The target was a DUF2267 domain-containing protein from Palleronia.

Target sequence: MSDLGLSMIDDTVNETNNWLNTLGQDLGLNHQHAYHTLRAGLHTVRDRLTVDEASALGAQLPHLVRGIYYENWRPADTPVTTRSTSQYCEELGAHLVDAHDPDPEAAARAIFRLLKGKLGSGIMQKIRESLPKDVAEDLYDTA

Starting minibinder: DTEEARERLLERNKLLSSDEFLEFLEAVDKGDEDDSPEFKKFRKKIEAVLSFPPDEILRVDRQ

Predicted starting complex, target first:
Amino acid sequence: MSDLGLSMIDDTVNETNNWLNTLGQDLGLNHQHAYHTLRAGLHTVRDRLTVDEASALGAQLPHLVRGIYYENWRPADTPVTTRSTSQYCEELGAHLVDAHDPDPEAAARAIFRLLKGKLGSGIMQKIRESLPKDVAEDLYDTA
Amino acid sequence: DTEEARERLLERNKLLSSDEFLEFLEAVDKGDEDDSPEFKKFRKKIEAVLSFPPDEILRVDRQ
């Protein structure tokens, strides 16, 4: 760049990299594994929310992170009927199959820590209330 | 229309899951981006797919 005339695209790319660096430092991941973890974690949260709840969270995300969040979203199949913490971690872990990918439970907590650190307390309280009870207690509250 | 929106969603998903996208993010993170036509073209691809109203997803997904 960095010609400031390139547009707001640079800003949202930089914000996305900030999220990835935060997550990577938290879990000890390189950028590639942090990206795959962020994507999987955002999708797992998203699919546990109703359409209205998922849209409200999406509206709070930086534009490029929002794009990652909405990738492959199938609102008609949500919220998923699997509500336990173990099923949450299984879904997340299905995307984390590399030997160096983080443990799914650790990844889930790190995603909640990331969201709590980047987003306002109002939206995060609403997200906590929207999560399955076990997920909120076991993963969100301990993050 | 719906078919046009579906094509945009597929193009967007393809971009966001591509190795080129991850390489682009890494390059910017390291400060390795440049003014090459290739880098500017990729930046413009991102711009074209960035806006993403959930209404469009809902319309395409099922209605």

Every structure and binding effect described here was predicted by computation, not measured.

The first trial paired Leu16Ile in binder helix 1 with Phe21Met in helix 2. Leu16 lay against target Gly67, Ile68 and Glu71, its backbone hydrogen-bonded to Tyr35, while Phe21 touched target Tyr35 and Leu64. The calculation strongly disfavored the pair. No reliable binding arrangement emerged, so neither swap could be blamed individually.

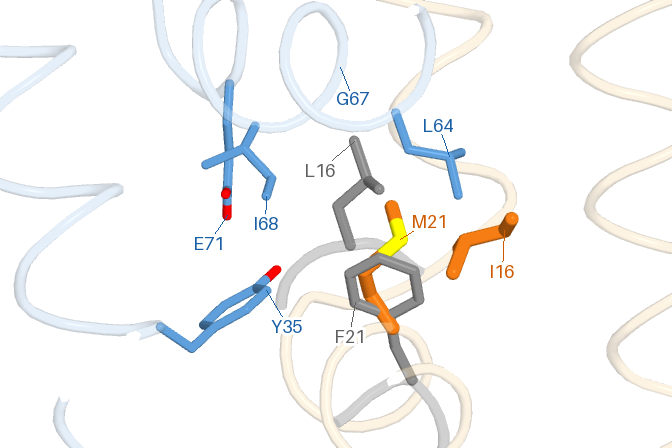
Leu16Ile and Phe21Met, old side chains gray and new ones orange, with target Tyr35, Leu64 and Ile68 in blue. Each close-up shows one of several predicted models, with close polar atoms joined by dashes; the text goes by what most predictions agree on, which may be fewer bonds.

Phe21Tyr added a hydroxyl to the ring that rested on target Tyr35 and Leu64. It was predicted to destabilize the complex greatly. The tyrosine kept Tyr35 but lost Leu64, and neighboring binder contacts went too, suggesting that this hydrophobic site had little room for a polar tip.

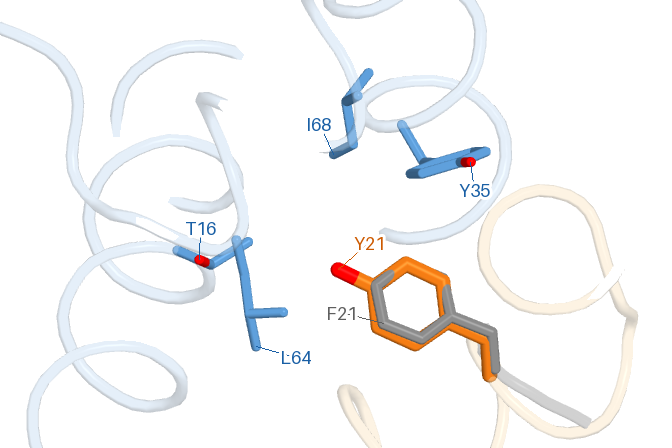
Phe21Tyr with target Thr16, Tyr35, Leu64 and Ile68.

In helix 3, Leu50Ile reshaped a side chain touching target His63 and Leu64. The calculation favored it, and this design became the template for further swaps. Ile50 kept those partners and added target Thr12, while binder Ile46 gained Leu64. Branching nearer the backbone probably fitted this surface more closely.

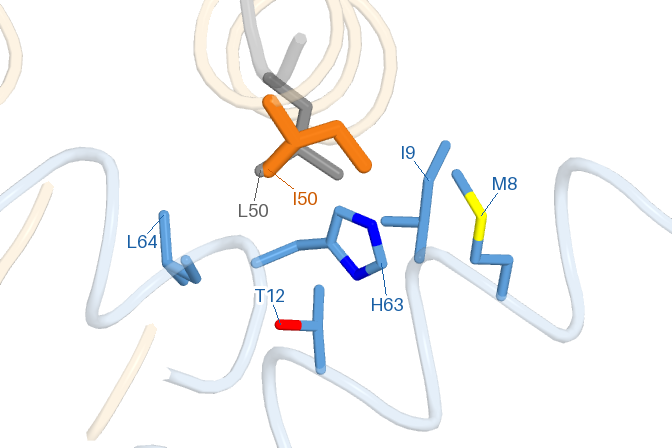
Leu50Ile with target Thr12, His63 and Leu64.

Leu16Pro replaced the leucine that, in the template, touched target Ile68 and Glu71 and bonded to Tyr35 through its backbone. The predicted destabilization was large. Pro16 found no lasting contact, the binder shifted, and its Asn13 lost hydrogen bonding to target Asn72. Proline, lacking an amide hydrogen, may have distorted helix 1.

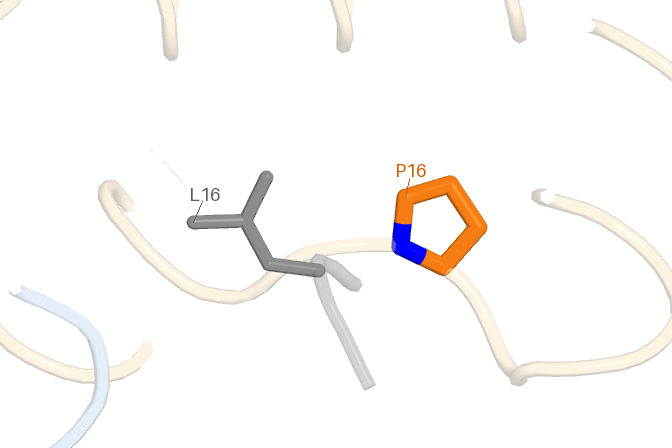
Leu16Pro, with the old binder superimposed on the new pose.

Val28Ala trimmed a helix 2 residue leaning on target Val13. Predicted stability hardly moved, and the template kept valine. Ala28 only grazed target Val13 and Asn17, so the fuller contact apparently contributed little.

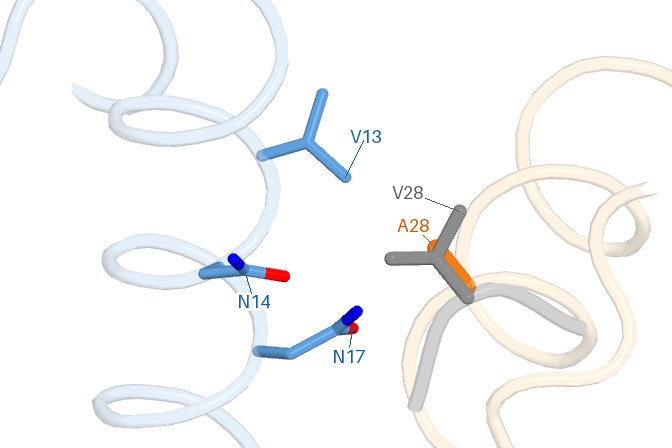
Val28Ala with target Val13, Asn14 and Asn17.

Next came Arg43Asn in helix 3, where the arginine lay along target Leu6 and Ile9 and formed a salt bridge with Asp10. The calculation was essentially indifferent, and the swap was not kept. Asn43 lost the bridge and merely brushed Leu6 and Ile9. Water competes well for charged groups, which might explain why the ion pair was dispensable.

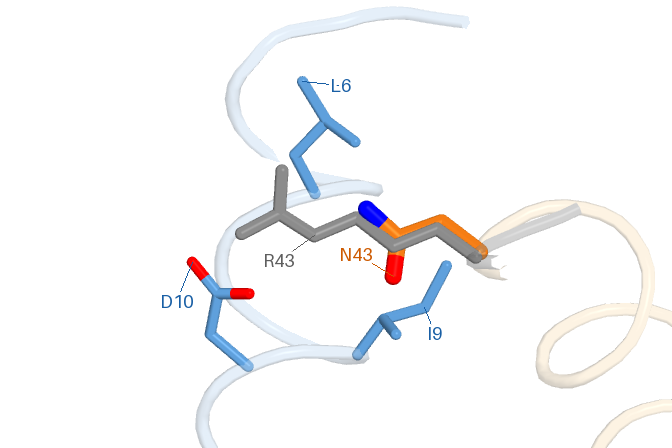
Arg43Asn with target Leu6, Ile9 and Asp10.

Pro54Gln and Ile57Val were tried together in helix 4. Both original residues touched target Tyr70, and Ile57 also reached Trp73 and Pro75. The pair was disfavored by the calculation. Gln54 still met Tyr70, but Val57 retained only Trp73. The shorter valine plausibly left this ring-lined patch underfilled, though losing the proline could also have mattered.

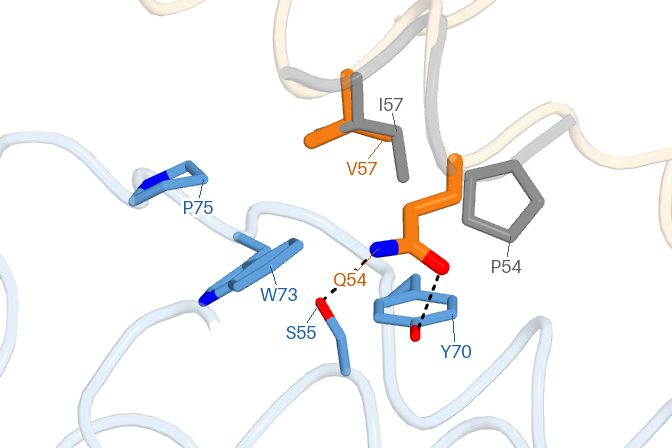
Pro54Gln and Ile57Val with target Tyr70, Trp73 and Pro75.

Leu25Ala shortened a helix 2 residue that contacted target Thr16 and Tyr35 and made a backbone hydrogen bond to Asn17. This was predicted to destabilize the complex severely. The binder could no longer be placed with confidence. Since alanine offers the same backbone, the missing hydrophobic bulk was the likely cause.

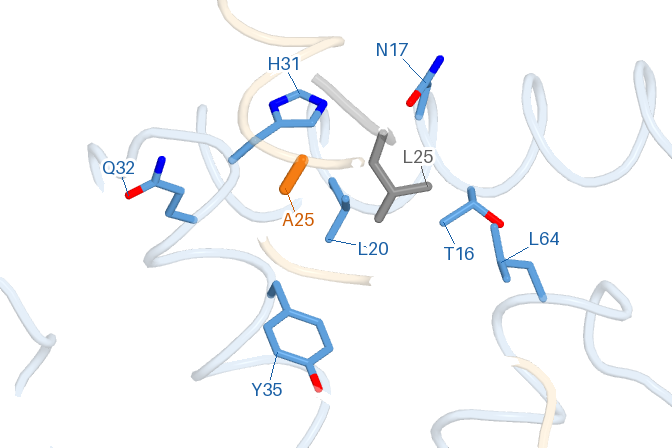
Leu25Ala with target Thr16, Asn17 and Tyr35.

Another trial combined Glu26Arg in helix 2, beside target His31, with Ile57Leu, where the isoleucine met target Tyr70, Trp73 and Pro75. The calculation heavily disfavored the combination. Arg26 stayed against His31, whereas Leu57 held no consistent contact. That pointed to side-chain shape at binder position 57, without excluding a cost from the charge reversal.

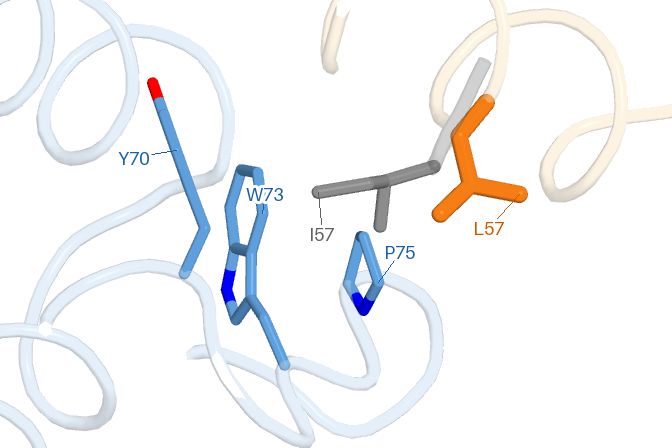
Ile57Leu with target Tyr70, Trp73 and Pro75.

Leu22Tyr in helix 2 came with Ile50Gln. Leu22 had rested on target Gln32 and Tyr35, and Ile50 on target Thr12, His63 and Leu64. A much less stable complex was predicted. Tyr22 kept its partners and added a hydrogen bond to Gln32, but Gln50 only skimmed His63. Putting a polar amide where isoleucine had fitted probably outweighed any gain, although the swaps were not separated.

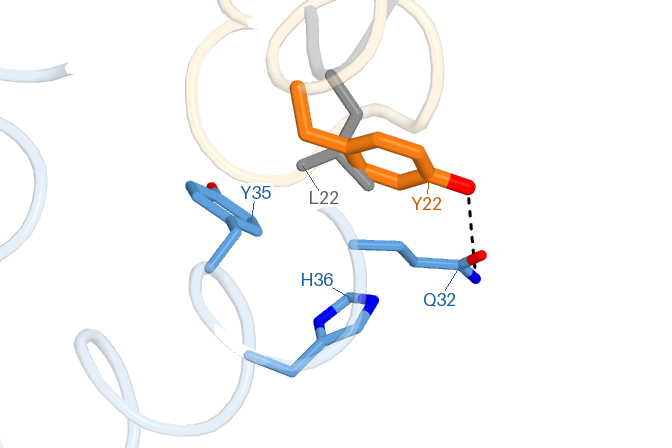
Leu22Tyr with target Gln32, Tyr35 and His36.

Leu22Trp and Phe24Tyr both altered helix 2, where Leu22 touched target Gln32 and Tyr35 and Phe24 touched target Val13. Together they were predicted to stabilize the complex, and both entered the template. The new rings kept the same partners, while binder Arg43 slipped off target Ile9, so the contacts did not explain the gain. The broad indole may have covered its site better, but neither swap could be credited alone.

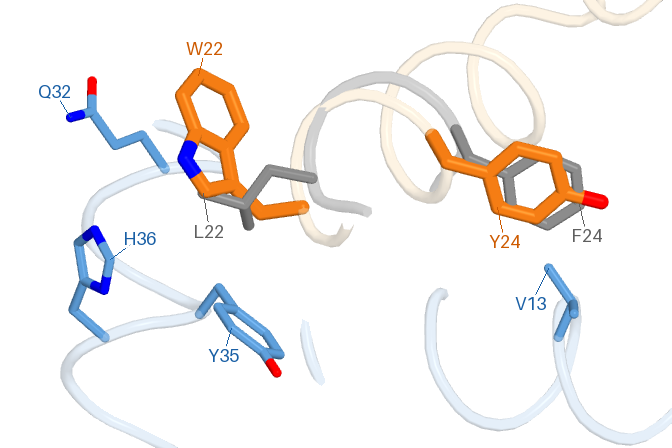
Leu22Trp and Phe24Tyr with target Val13, Gln32 and Tyr35.

Asp61Leu changed a helix 4 residue that sat against target Arg74 and Pro75 and hydrogen-bonded to the backbone of Ala76. The calculation disfavored it. Leu61 settled instead on target Tyr70 and Trp73, and binder Asn13 lost its hold on target Asn72. New hydrophobic contacts seemingly could not repay the lost hydrogen bonds to this loop.

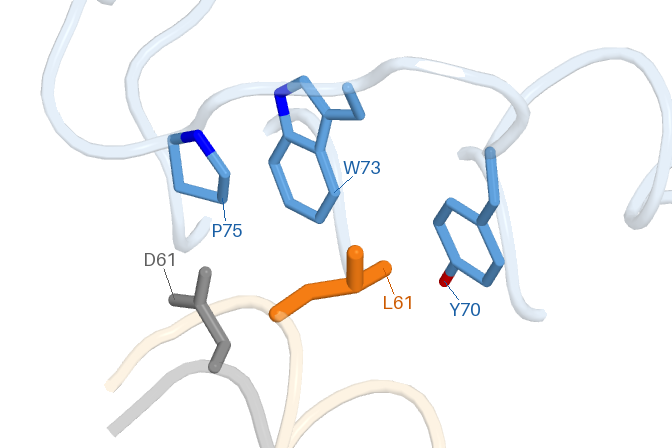
Asp61Leu with target Tyr70, Trp73 and Pro75, the old binder superimposed on the new pose.

Phe21Leu put an aliphatic side chain in place of the ring that now touched target Tyr35, Leu64 and Ile68. Predicted stability fell sharply. No dependable model of the complex resulted. Taken with the tyrosine result, this suggested that the site needed a large, flat and wholly nonpolar group.

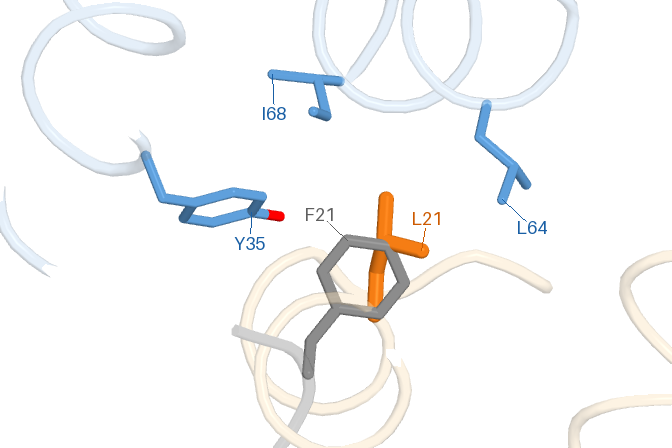
Phe21Leu with target Tyr35, Leu64 and Ile68.

Glu26Asp shortened the acid next to target His31. The calculation showed no real preference, so glutamate stayed. Asp26 still reached His31, and elsewhere binder Asp61 formed a salt bridge with target Arg74. Either length of acid appeared adequate here.

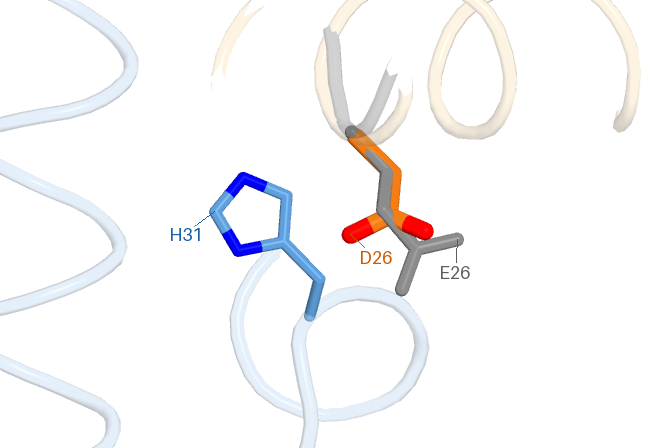
Glu26Asp with target His31.

Leu25Asp introduced a carboxylate where the template's leucine lay on target Tyr35, its backbone bonded to Asn17. The swap was strongly disfavored by the calculation. As with alanine, the binder's placement became uncertain. Both swaps removed nonpolar bulk, and aspartate probably added the cost of burying a charge.

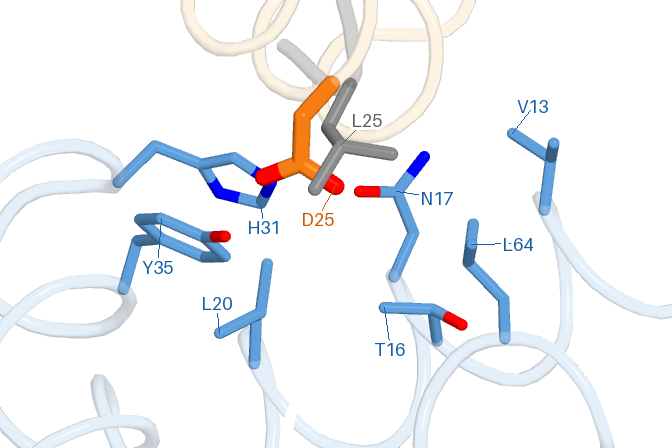
Leu25Asp superimposed on the earlier pose, with target Thr16, Asn17 and Tyr35.

In helix 3, Ile46Thr changed a residue contacting target Ile9, Val13 and Leu64. The complex was predicted to be about as stable as before, and the template was unchanged. Thr46 kept Ile9 and Leu64, though both it and binder Tyr24 lost Val13. Threonine's similar branching may have preserved enough of the fit, perhaps helped by binder Ile50 reaching target Met8 and binder Asp61 pairing with target Arg74.

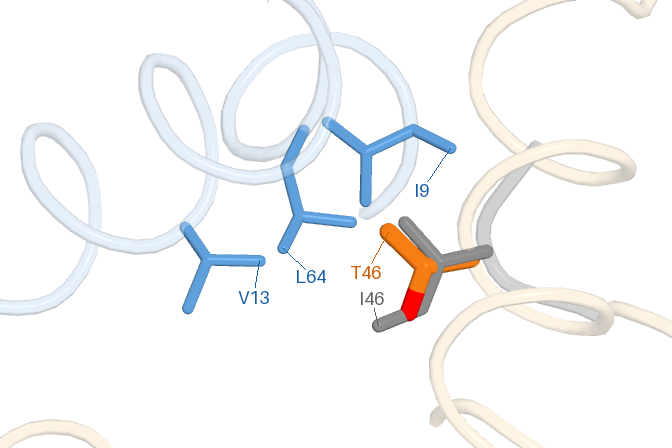
Ile46Thr with target Ile9, Val13 and Leu64.

Ile57Tyr placed an aromatic ring where isoleucine met target Tyr70, Trp73 and Pro75. It was predicted to destabilize the complex. Tyr57 kept the aromatic partners but missed Pro75, as valine and leucine had, suggesting that isoleucine's shape was better suited to spanning the patch.

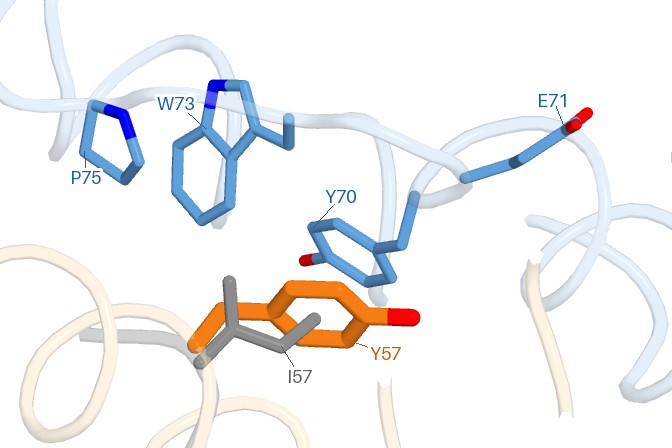
Ile57Tyr with target Tyr70, Trp73 and Pro75.

The best design overall carried Leu22Trp, Phe24Tyr and Leu50Ile. The calculation strongly favored it over the starting binder and modelled its interface with confidence.

Final sequence: DTEEARERLLERNKLLSSDEFWEYLEAVDKGDEDDSPEFKKFRKKIEAVISFPPDEILRVDRQ

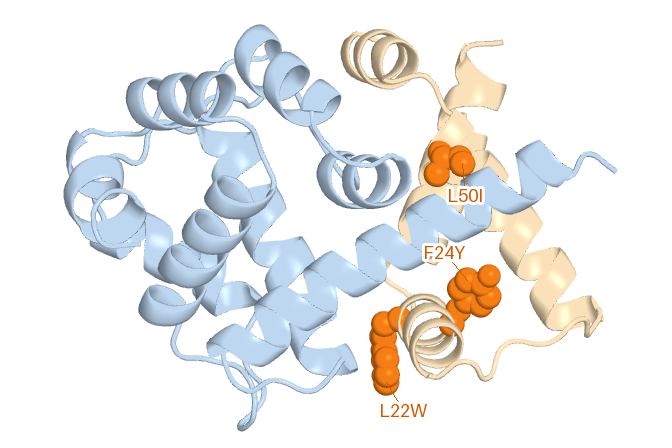
The final complex, target pale blue and binder pale orange, with side chains changed from the start as orange spheres.

Against this target, the predictions favored a hydrophobic center, with binder Phe21 against target Tyr35, Leu64 and Ile68, and binder Leu25 also on Tyr35. They preferred isoleucine at binder position 50, facing target Thr12, His63 and Leu64, and at position 57, facing target Tyr70, Trp73 and Pro75. Binder Trp22 and Tyr24 were favored as a pair. The target loop from Asn72 to Ala76 appeared to want hydrogen-bonding partners, supplied by binder Asp61 and the unvaried Asn13.

Binder positions 26, 28, 43 and 46 each tolerated a smaller residue, without predicted benefit. The calculation argued against proline at position 16, a hydroxyl or loss of the ring at 21, a small or charged residue at 25, tyrosine at 57 and leucine at 61. Less certainly, because they came with other swaps, it also disfavored glutamine at 50 and valine or leucine at 57.